# Tuning a nanobody against bacterial NuoE

The target was NuoE, a subunit of the bacterial respiratory enzyme NADH-quinone oxidoreductase. Its site combined helices, loops and part of a strand, with an aromatic patch bordered by polar and charged residues.

Target sequence: MTIRDEVNNGYEDQISHGDLIPMLQQIQDRVGYLSPESIAEVAKNLKISENEVYGVATFYTQFRFNAPGRHTIKICLGTACHVKSGQKLLEALERELKIKTGETTSDGLFDLQRVACLGCCALAPVMQIDDQIYGRVTTARLKKILESYA

Starting nanobody: DVQLVESGGGLVQPGGSLRLSCAASGFTFSDYIMGWFRQAPGKEREFIGGINSIRDITYYAVSVKGRFTISRDNSKNTLYLQMNSLRPEDTAVYYCAAIDDYSASGLFDFDYWGQGTLVTVSS

Predicted structure:
């Protein structure tokens, strides 16, 4: 039985499974992703297997397992964006970058994230790269946009 | 209104099988993480497994791993639980639950719940 460590003034050597998500979130906020080293450390601290940590971490879609790219591409696939060509934009991004959602390109230039909403669904298909919003992105336009980043 | 309605519960002998269904309405089913919980008399509600909204990745509690299988059919807005090799300790009320994939913040902290369906495993 694991003693929950919620109220102690620094007693963290007995952490319950209930702390797993906050620990993973904290690591991702600090490191940018869940590195193999971080996963191993969490498993050790919680006295559970690395496979169990990975099982939970992959079940929740918020966690990344690859280092962040220099530029982050966020794509909205909300209901309105799906009706337009949002899914086709995602497929084009995956094809052009040769990665899936949640991954980083091999040269470290881009990472790709799916988000619930960018607040710009009327401009669908929409993506954001860093702080820049791109609306009504066609597959032809996509390649030019990506080439503008170094 | 969000509604989750479980069905398929009943009485079964040890070693038997049951398949539970959860019909969902009132939200975009394909965007939600879906889960199954159970609560035996006098015990706290226990998360037994779930299936995420992307790539249908599943997670199972150790107590049911290898015996239970979770699946979803997004075209029918239905979540399933196939329970095999049932044991008396599987006797519980089984609940379907849902949470928006992008708002999940706590371990197995789900927002929407069904009314439950009773499964009794007894010889």
């Amino acid at each position: 039985m694991t003693i929950r460590d919620e109220v102690n003034n620094g007693y963290e050597d007995q952490i319950s499974h209930g702390d797993l998500i906050p620990m993973l979130q904290q690591i991702q906020d600090r490191v940018g992703y869940l590195s193999p080293e971080s996963i191993a450390e969490v498993a050790k601290n919680l006295k559970i297997s690395e496979n169990e940590v990975y099982g939970v971490a992959t079940f929740y879609t918020q966690f990344r397992f690859n280092a962040p790219g220099r530029h982050t591409i966020k794509i909205c696939l909300g209901t309105a964006c799906h009706v337009k060509s949002g899914q086709k934009l995602l497929e084009a991004l995956e094809r052009e970058l040769k990665i899936k959602t949640g991954e980083t390109t091999s040269d470290g230039l881009f990472d790709l994230q799916r988000v619930a909403c960018l607040g710009c669904c009327a401009l669908a298909p929409v993506m954001q790269i860093d702080d820049q919003i791109y609306g009504r992105v066609t597959t032809a336009r996509l390649k030019k946009i990506l080439e503008s980043y170094a | 209104d969000v509604q989750l309605v479980e069905s398929g519960g009943g009485l079964v002998q040890p070693g038997g099988s049951l398949r539970l269904s959860c019909a969902a309405s009132g939200f975009t089913f394909s965007d939600y993480i879906m889960g199954w919980f159970r609560q035996a008399p006098g015990k706290e509600r226990e998360f037994i497994g779930g299936i995420n909204s992307i790539r249908d990745i599943t997670y199972y509690a150790v107590s049911v791993k290898g015996r239970f299988t979770i699946s979803r059919d997004n075209s029918k807005n239905t979540l399933y639980l196939q329970m095999n090799s049932l044991r008396p300790e599987d006797t519980a009320v089984y609940y379907c639950a849902a949470i928006d994939d992008y708002s999940a913040s706590g371990l197995f902290d789900f927002d929407y719940w069904g009314q439950g369906t009773l499964v009794t495993v007894s010889s």

The structures were computed, as was every verdict on whether a mutation strengthened, weakened or maintained binding; nothing was measured. Numbering runs sequentially along each chain and follows no antibody scheme.

In the starting model, all three binding loops (CDR1 to CDR3) met the target's Phe59, Tyr60 and Thr61 segment, while CDR1 and CDR3 also reached its Arg114. Each mutant was compared with its parent, the best design up to that point.

## 1. G50D/D101E

The G50D/D101E mutant was predicted to bind worse and was dropped. In the parent, CDR2's Gly50 grazed target Phe59, and CDR3's Asp101 packed against and hydrogen-bonded to target Thr61. The mutant could not be placed reliably. A charge beside the aromatic ring or an overlong acid at Thr61 might have been responsible, but the two effects were not separated.

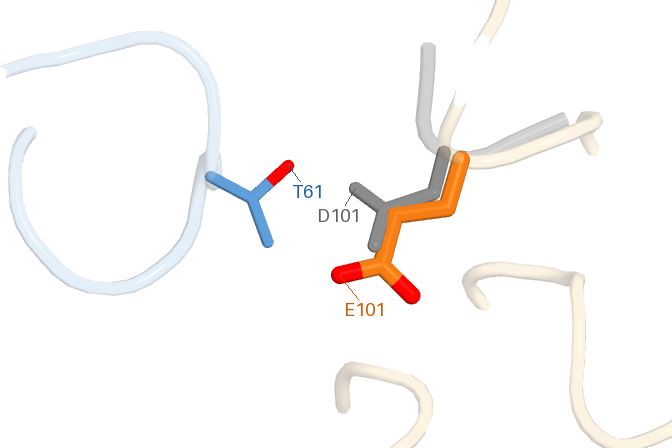
D101E overlaid on the parent's pose, with the old side chain gray, the new one orange and target Thr61 blue. The close-ups each come from a single predicted structure, whose polar contacts are dashed; a bond that most other predictions lack is treated as absent in the text.

## 2. I33A

I33A, in CDR1, was predicted to bind better and became the parent. Isoleucine had rested against target Phe59 and Tyr60, whereas alanine reached only Phe59. The nanobody shifted, bringing its Arg55 against target Lys100, and its Asp101 traded packing on target Thr61 for backbone hydrogen bonds with Thr61 and Gln62. The benefit may therefore have come from repositioning.

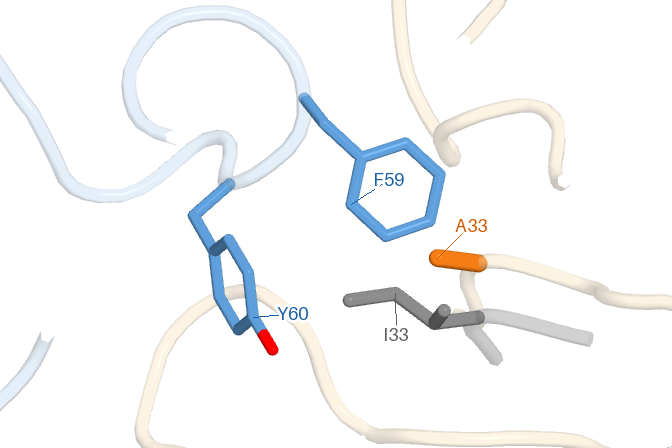
I33A beside target Phe59 and Tyr60.

## 3. A104K

With A104K in CDR3, predicted binding was worse, so the parent stayed. Ala104 had lain against target Tyr60 while its backbone hydrogen-bonded to target Gln25 and Gln62. No dependable model of the mutant complex emerged. Perhaps the loop, as it sat in this parent, could not accommodate a long, charged side chain.

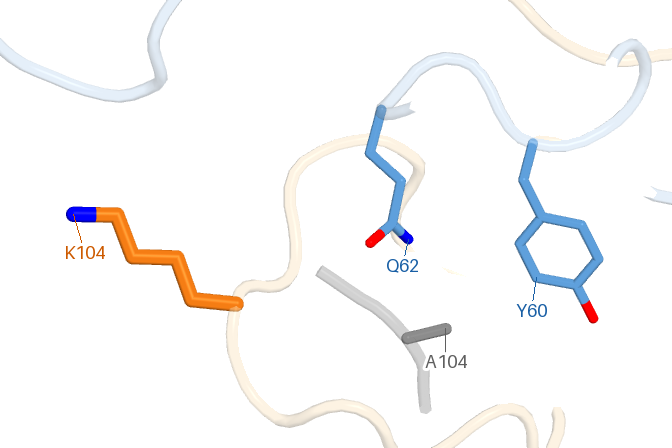
A104K overlaid on the parent's pose, with target Tyr60 and Gln62.

## 4. A33K/Y59R

The pair A33K/Y59R was predicted to bind far worse and was discarded. The binder's Ala33 had contacted target Phe59. Its Tyr59, in CDR2, had covered target Glu52, Gly55, Val56 and Phe59 and hydrogen-bonded to Glu52. The mutant's placement was uncertain. Positive charges plausibly suited this largely nonpolar patch poorly, though neither mutation could be blamed alone.

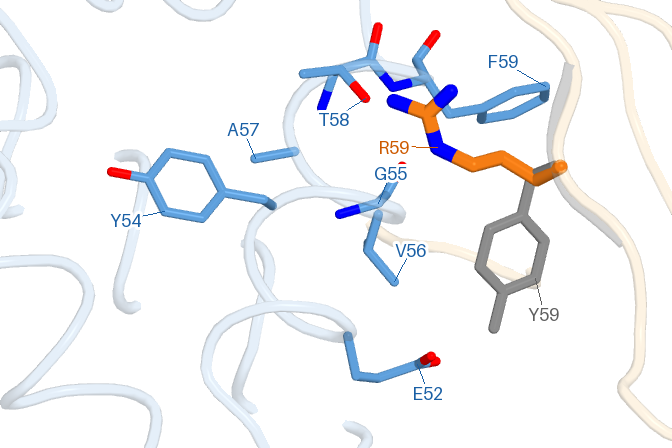
Y59R overlaid on the parent's pose, with target residues including Glu52, Gly55, Val56 and Phe59.

## 5. N52H/I57Y

Combining N52H/I57Y in CDR2 gave a mutant predicted to bind far worse, and neither change was kept. Asn52 had hydrogen-bonded to the backbone of target Thr58 and touched target Phe59, while the binder's Ile57 leaned on Thr58. Both replacements introduced rings that may have crowded this close approach, but there was no trustworthy pose to confirm it.

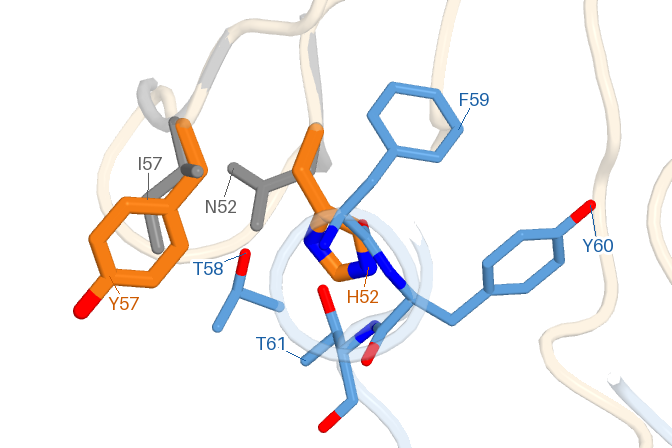
N52H/I57Y overlaid on the parent's pose, with target Thr58, Phe59, Tyr60 and Thr61.

## 6. M34W

M34W, in CDR1, was predicted to bind far worse, so methionine remained. Met34 had only brushed target Phe59, and the mutant had no well-defined binding mode, so contacts did not explain the loss. This position usually points into a nanobody's core, where tryptophan could have disturbed the loop's support.

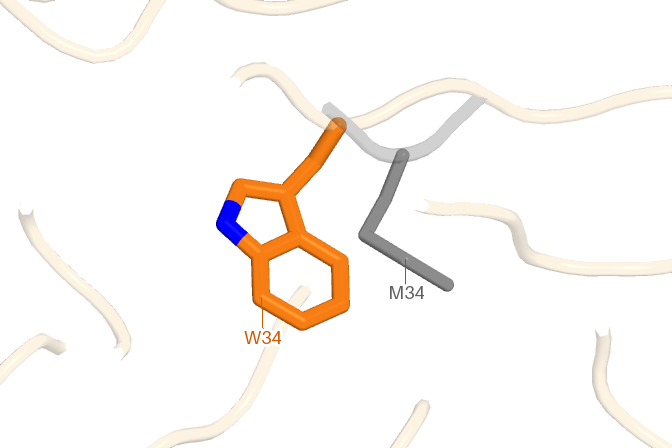
M34W, with no target residue near enough to be drawn.

## 7. I99M

The CDR3 mutation I99M was predicted to bind better and was carried forward. Isoleucine had scarcely reached target Tyr60, but methionine settled against both Phe59 and Tyr60. Its longer, unbranched side chain probably fitted the rings more easily, and sulfur tends to interact well with aromatic groups.

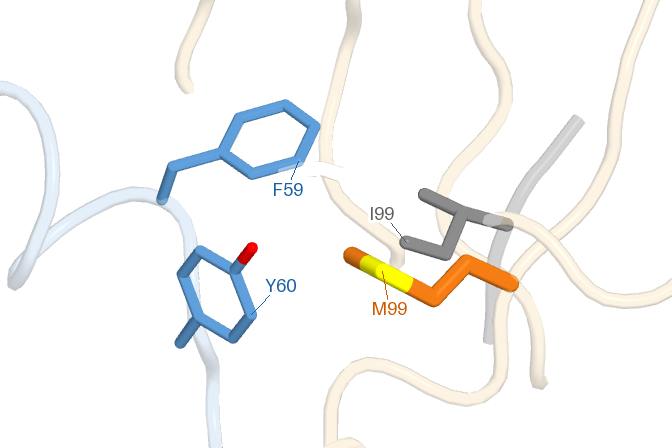
I99M beside target Phe59 and Tyr60.

## 8. F108Y

Predicted binding became far worse with F108Y, and the parent was retained. Phe108, in CDR3, had nestled among target Val56, Phe59 and Tyr60, with a backbone hydrogen bond to Tyr60. The mutant yielded no convincing complex. Tyrosine adds only a hydroxyl, which suggests that this hydrophobic niche lacked either room or a polar partner for it.

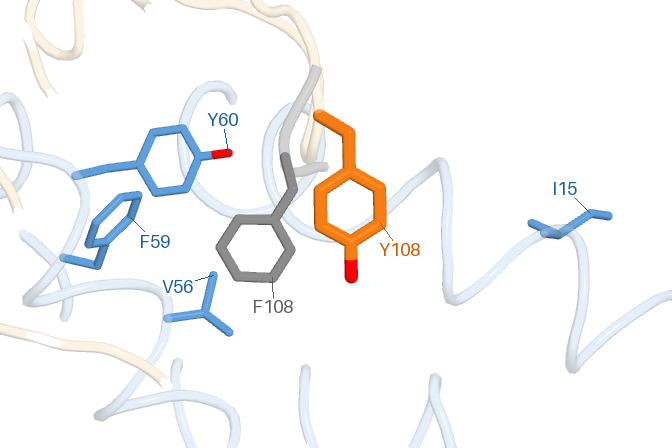
F108Y with target Ile15, Val56, Phe59 and Tyr60.

## 9. D31S

D31S, in CDR1, was predicted to bind about as well as the parent and was not adopted. Asp31's salt bridge to target Arg114 gave way to glancing contacts with target Leu77, Thr79 and Val83, and the binder's Asp101 lost hydrogen bonds to target Thr61 and Gln62. In apparent compensation, the binder's Ile54 met target Leu77, and its Arg55 formed a salt bridge with target Glu94.

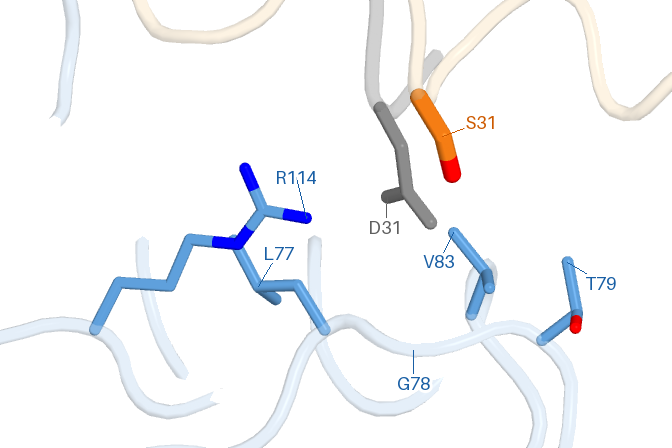
D31S with target Leu77, Gly78, Thr79, Val83 and Arg114.

## 10. D31V/A33I

D31V/A33I was predicted to bind better, making it the new parent. Val31 exchanged the salt bridge to target Arg114 for nonpolar contact with target Leu77, and the restored Ile33 spanned target Phe59, Tyr60 and Thr61. The binder's Phe47, Asn52 and Ile54 gained packing against target Phe59, Thr61 and Lys100, respectively. Meanwhile, its Met99 left Phe59, and its Asp101 and Ala104 lost backbone hydrogen bonds.

Alanine had earlier outperformed isoleucine at position 33, so the preference there may depend on neighbors. Alternatively, valine may have supplied the gain; this mutant could not distinguish the two.

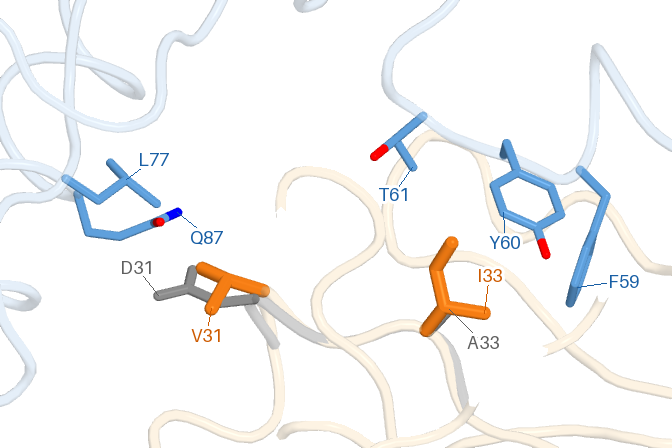
D31V/A33I with the old binder overlaid on the new pose, showing target Phe59, Tyr60, Thr61, Leu77 and Gln87.

## 11. A104K

On this parent, A104K was predicted to bind better and was kept. Ala104 had by now been only marginally in contact with target Gln25 and Tyr60. The Lys104 backbone hydrogen-bonded to target Gln25 and Gln62, while the binder's Asp101 gained a hydrogen bond to Gln62 and its Ser105 to Gln25.

Lysine formed no salt bridge, so it probably helped by adjusting the loop. The same mutation had hurt when alanine already made those backbone bonds, suggesting that its value depended on how CDR3 was seated.

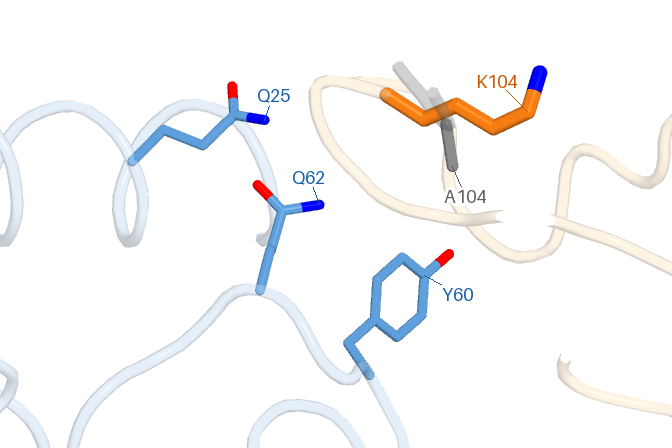
A104K with target Gln25, Tyr60 and Gln62.

## 12. Y102F

Y102F, in CDR3, left predicted binding essentially unchanged, and tyrosine stayed. Tyr102 had lain along target Arg114 and Val115, hydrogen-bonding to the Arg114 backbone. Phenylalanine lost that bond but preserved the packing and extended it to target Ala116. The hydroxyl thus appeared dispensable.

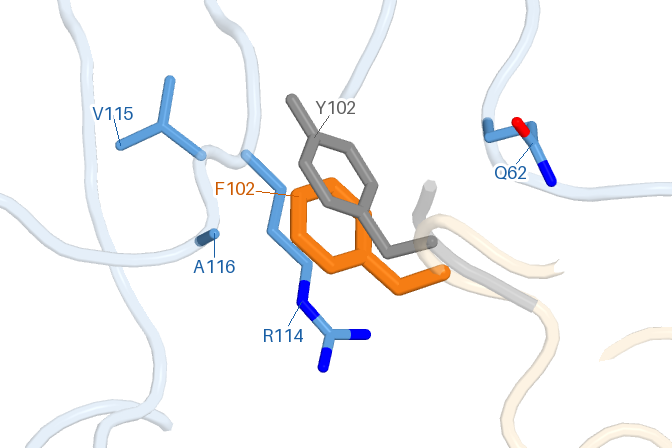
Y102F with target Gln62, Arg114, Val115 and Ala116.

## 13. I54F

The CDR2 mutant I54F was predicted to bind far worse and was set aside. Ile54 had sat against target Thr61 and Lys100; phenylalanine touched target Thr61, Leu77 and Arg114 as the nanobody moved. The binder's Arg55 lost its packing on Lys100 and its salt bridge to target Glu103, and its Asn52 came away from Thr61. New contacts, from Arg55 to the target's Phe63 backbone and from binder Leu107 to target Ile15, apparently did not compensate. The larger ring may have forced a poorer overall fit.

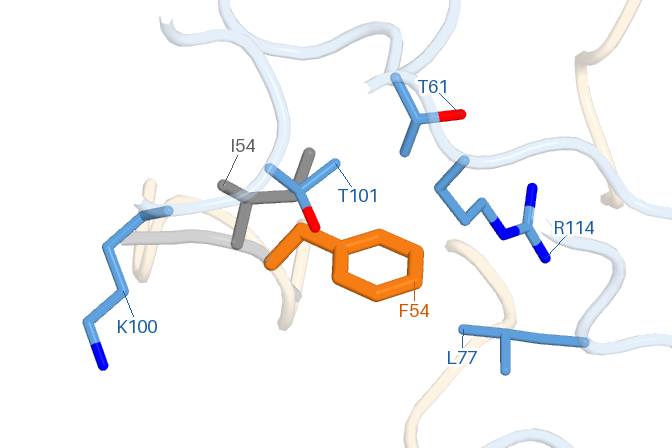
I54F with target Thr61, Leu77, Lys100, Thr101 and Arg114.

## 14. S103R

With S103R in CDR3, the nanobody was predicted to bind much as before, so the parent stood. Serine and arginine alike only skimmed target Gln25 and Gln62. The extra length and charge seemingly found no useful partner.

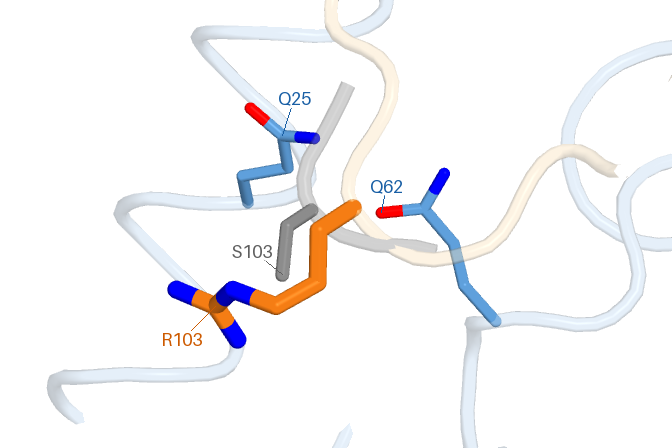
S103R near target Gln25 and Gln62.

## 15. G50S

G50S was predicted to bind far worse, and glycine was retained. The binder's Gly50 had made only faint contact with target Phe59, and the mutant could not be positioned with confidence. Glycine may have left necessary space for that ring, an interpretation consistent with the earlier G50D/D101E result.

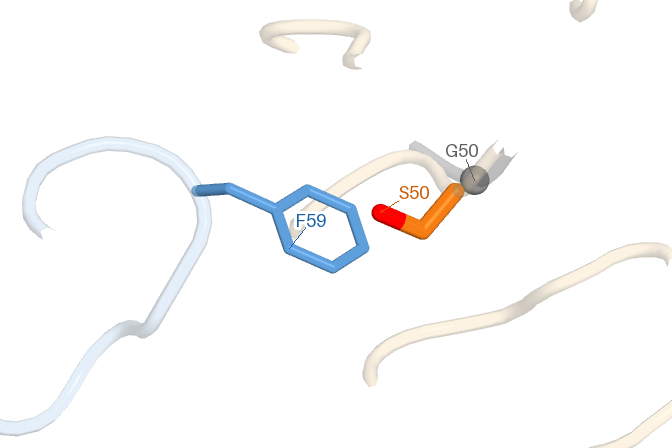
G50S overlaid on the parent's pose, beside target Phe59.

## The resulting design

The best design was mutant 11, which carried D31V/I99M/A104K relative to the start, position 33 having returned to isoleucine. It was predicted to bind far better than the starting nanobody, and its interface was modelled with confidence.

Final nanobody: DVQLVESGGGLVQPGGSLRLSCAASGFTFSVYIMGWFRQAPGKEREFIGGINSIRDITYYAVSVKGRFTISRDNSKNTLYLQMNSLRPEDTAVYYCAAMDDYSKSGLFDFDYWGQGTLVTVSS

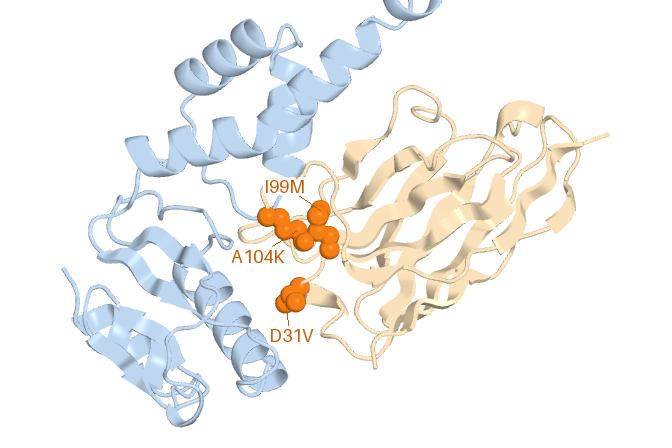
The final complex, with the target pale blue, the binder pale orange and the side chains changed by D31V/I99M/A104K as orange spheres.

## What this target wants from a binder

The predictions favored nonpolar and aromatic side chains around the target's Phe59 and Tyr60, supplied by the binder's Ile33, Phe47, Tyr59, Met99 and Phe108. Flexible methionine suited position 99, and an unsubstituted ring suited 108.

Around that center, the favored design used short polar side chains: Asn52 for the target's Thr58 and Phe59 backbone, Asp101 for its Thr61 and Gln62, and Ser105 for its Gln25, supported by the binder's Lys104 backbone. The binder's Arg55 and Asp100 paired with target Glu103 and Arg114, respectively. Its Leu107 covered target His17 and Ile21, and either tyrosine or phenylalanine at 102 served against target Arg114 and Val115. Binder position 31 did not need an acid, and 103 tolerated arginine.

The predictions argued against a side chain at binder position 50, a hydroxyl at 108 and bulky rings at 34 or 54. Positive charges at 33 and 59, and rings at 52 and 57, were also disfavored, though only tested in pairs. Choices at 104, and possibly 33, appeared to depend on the rest of the binder, making them worth retesting whenever the parent changes.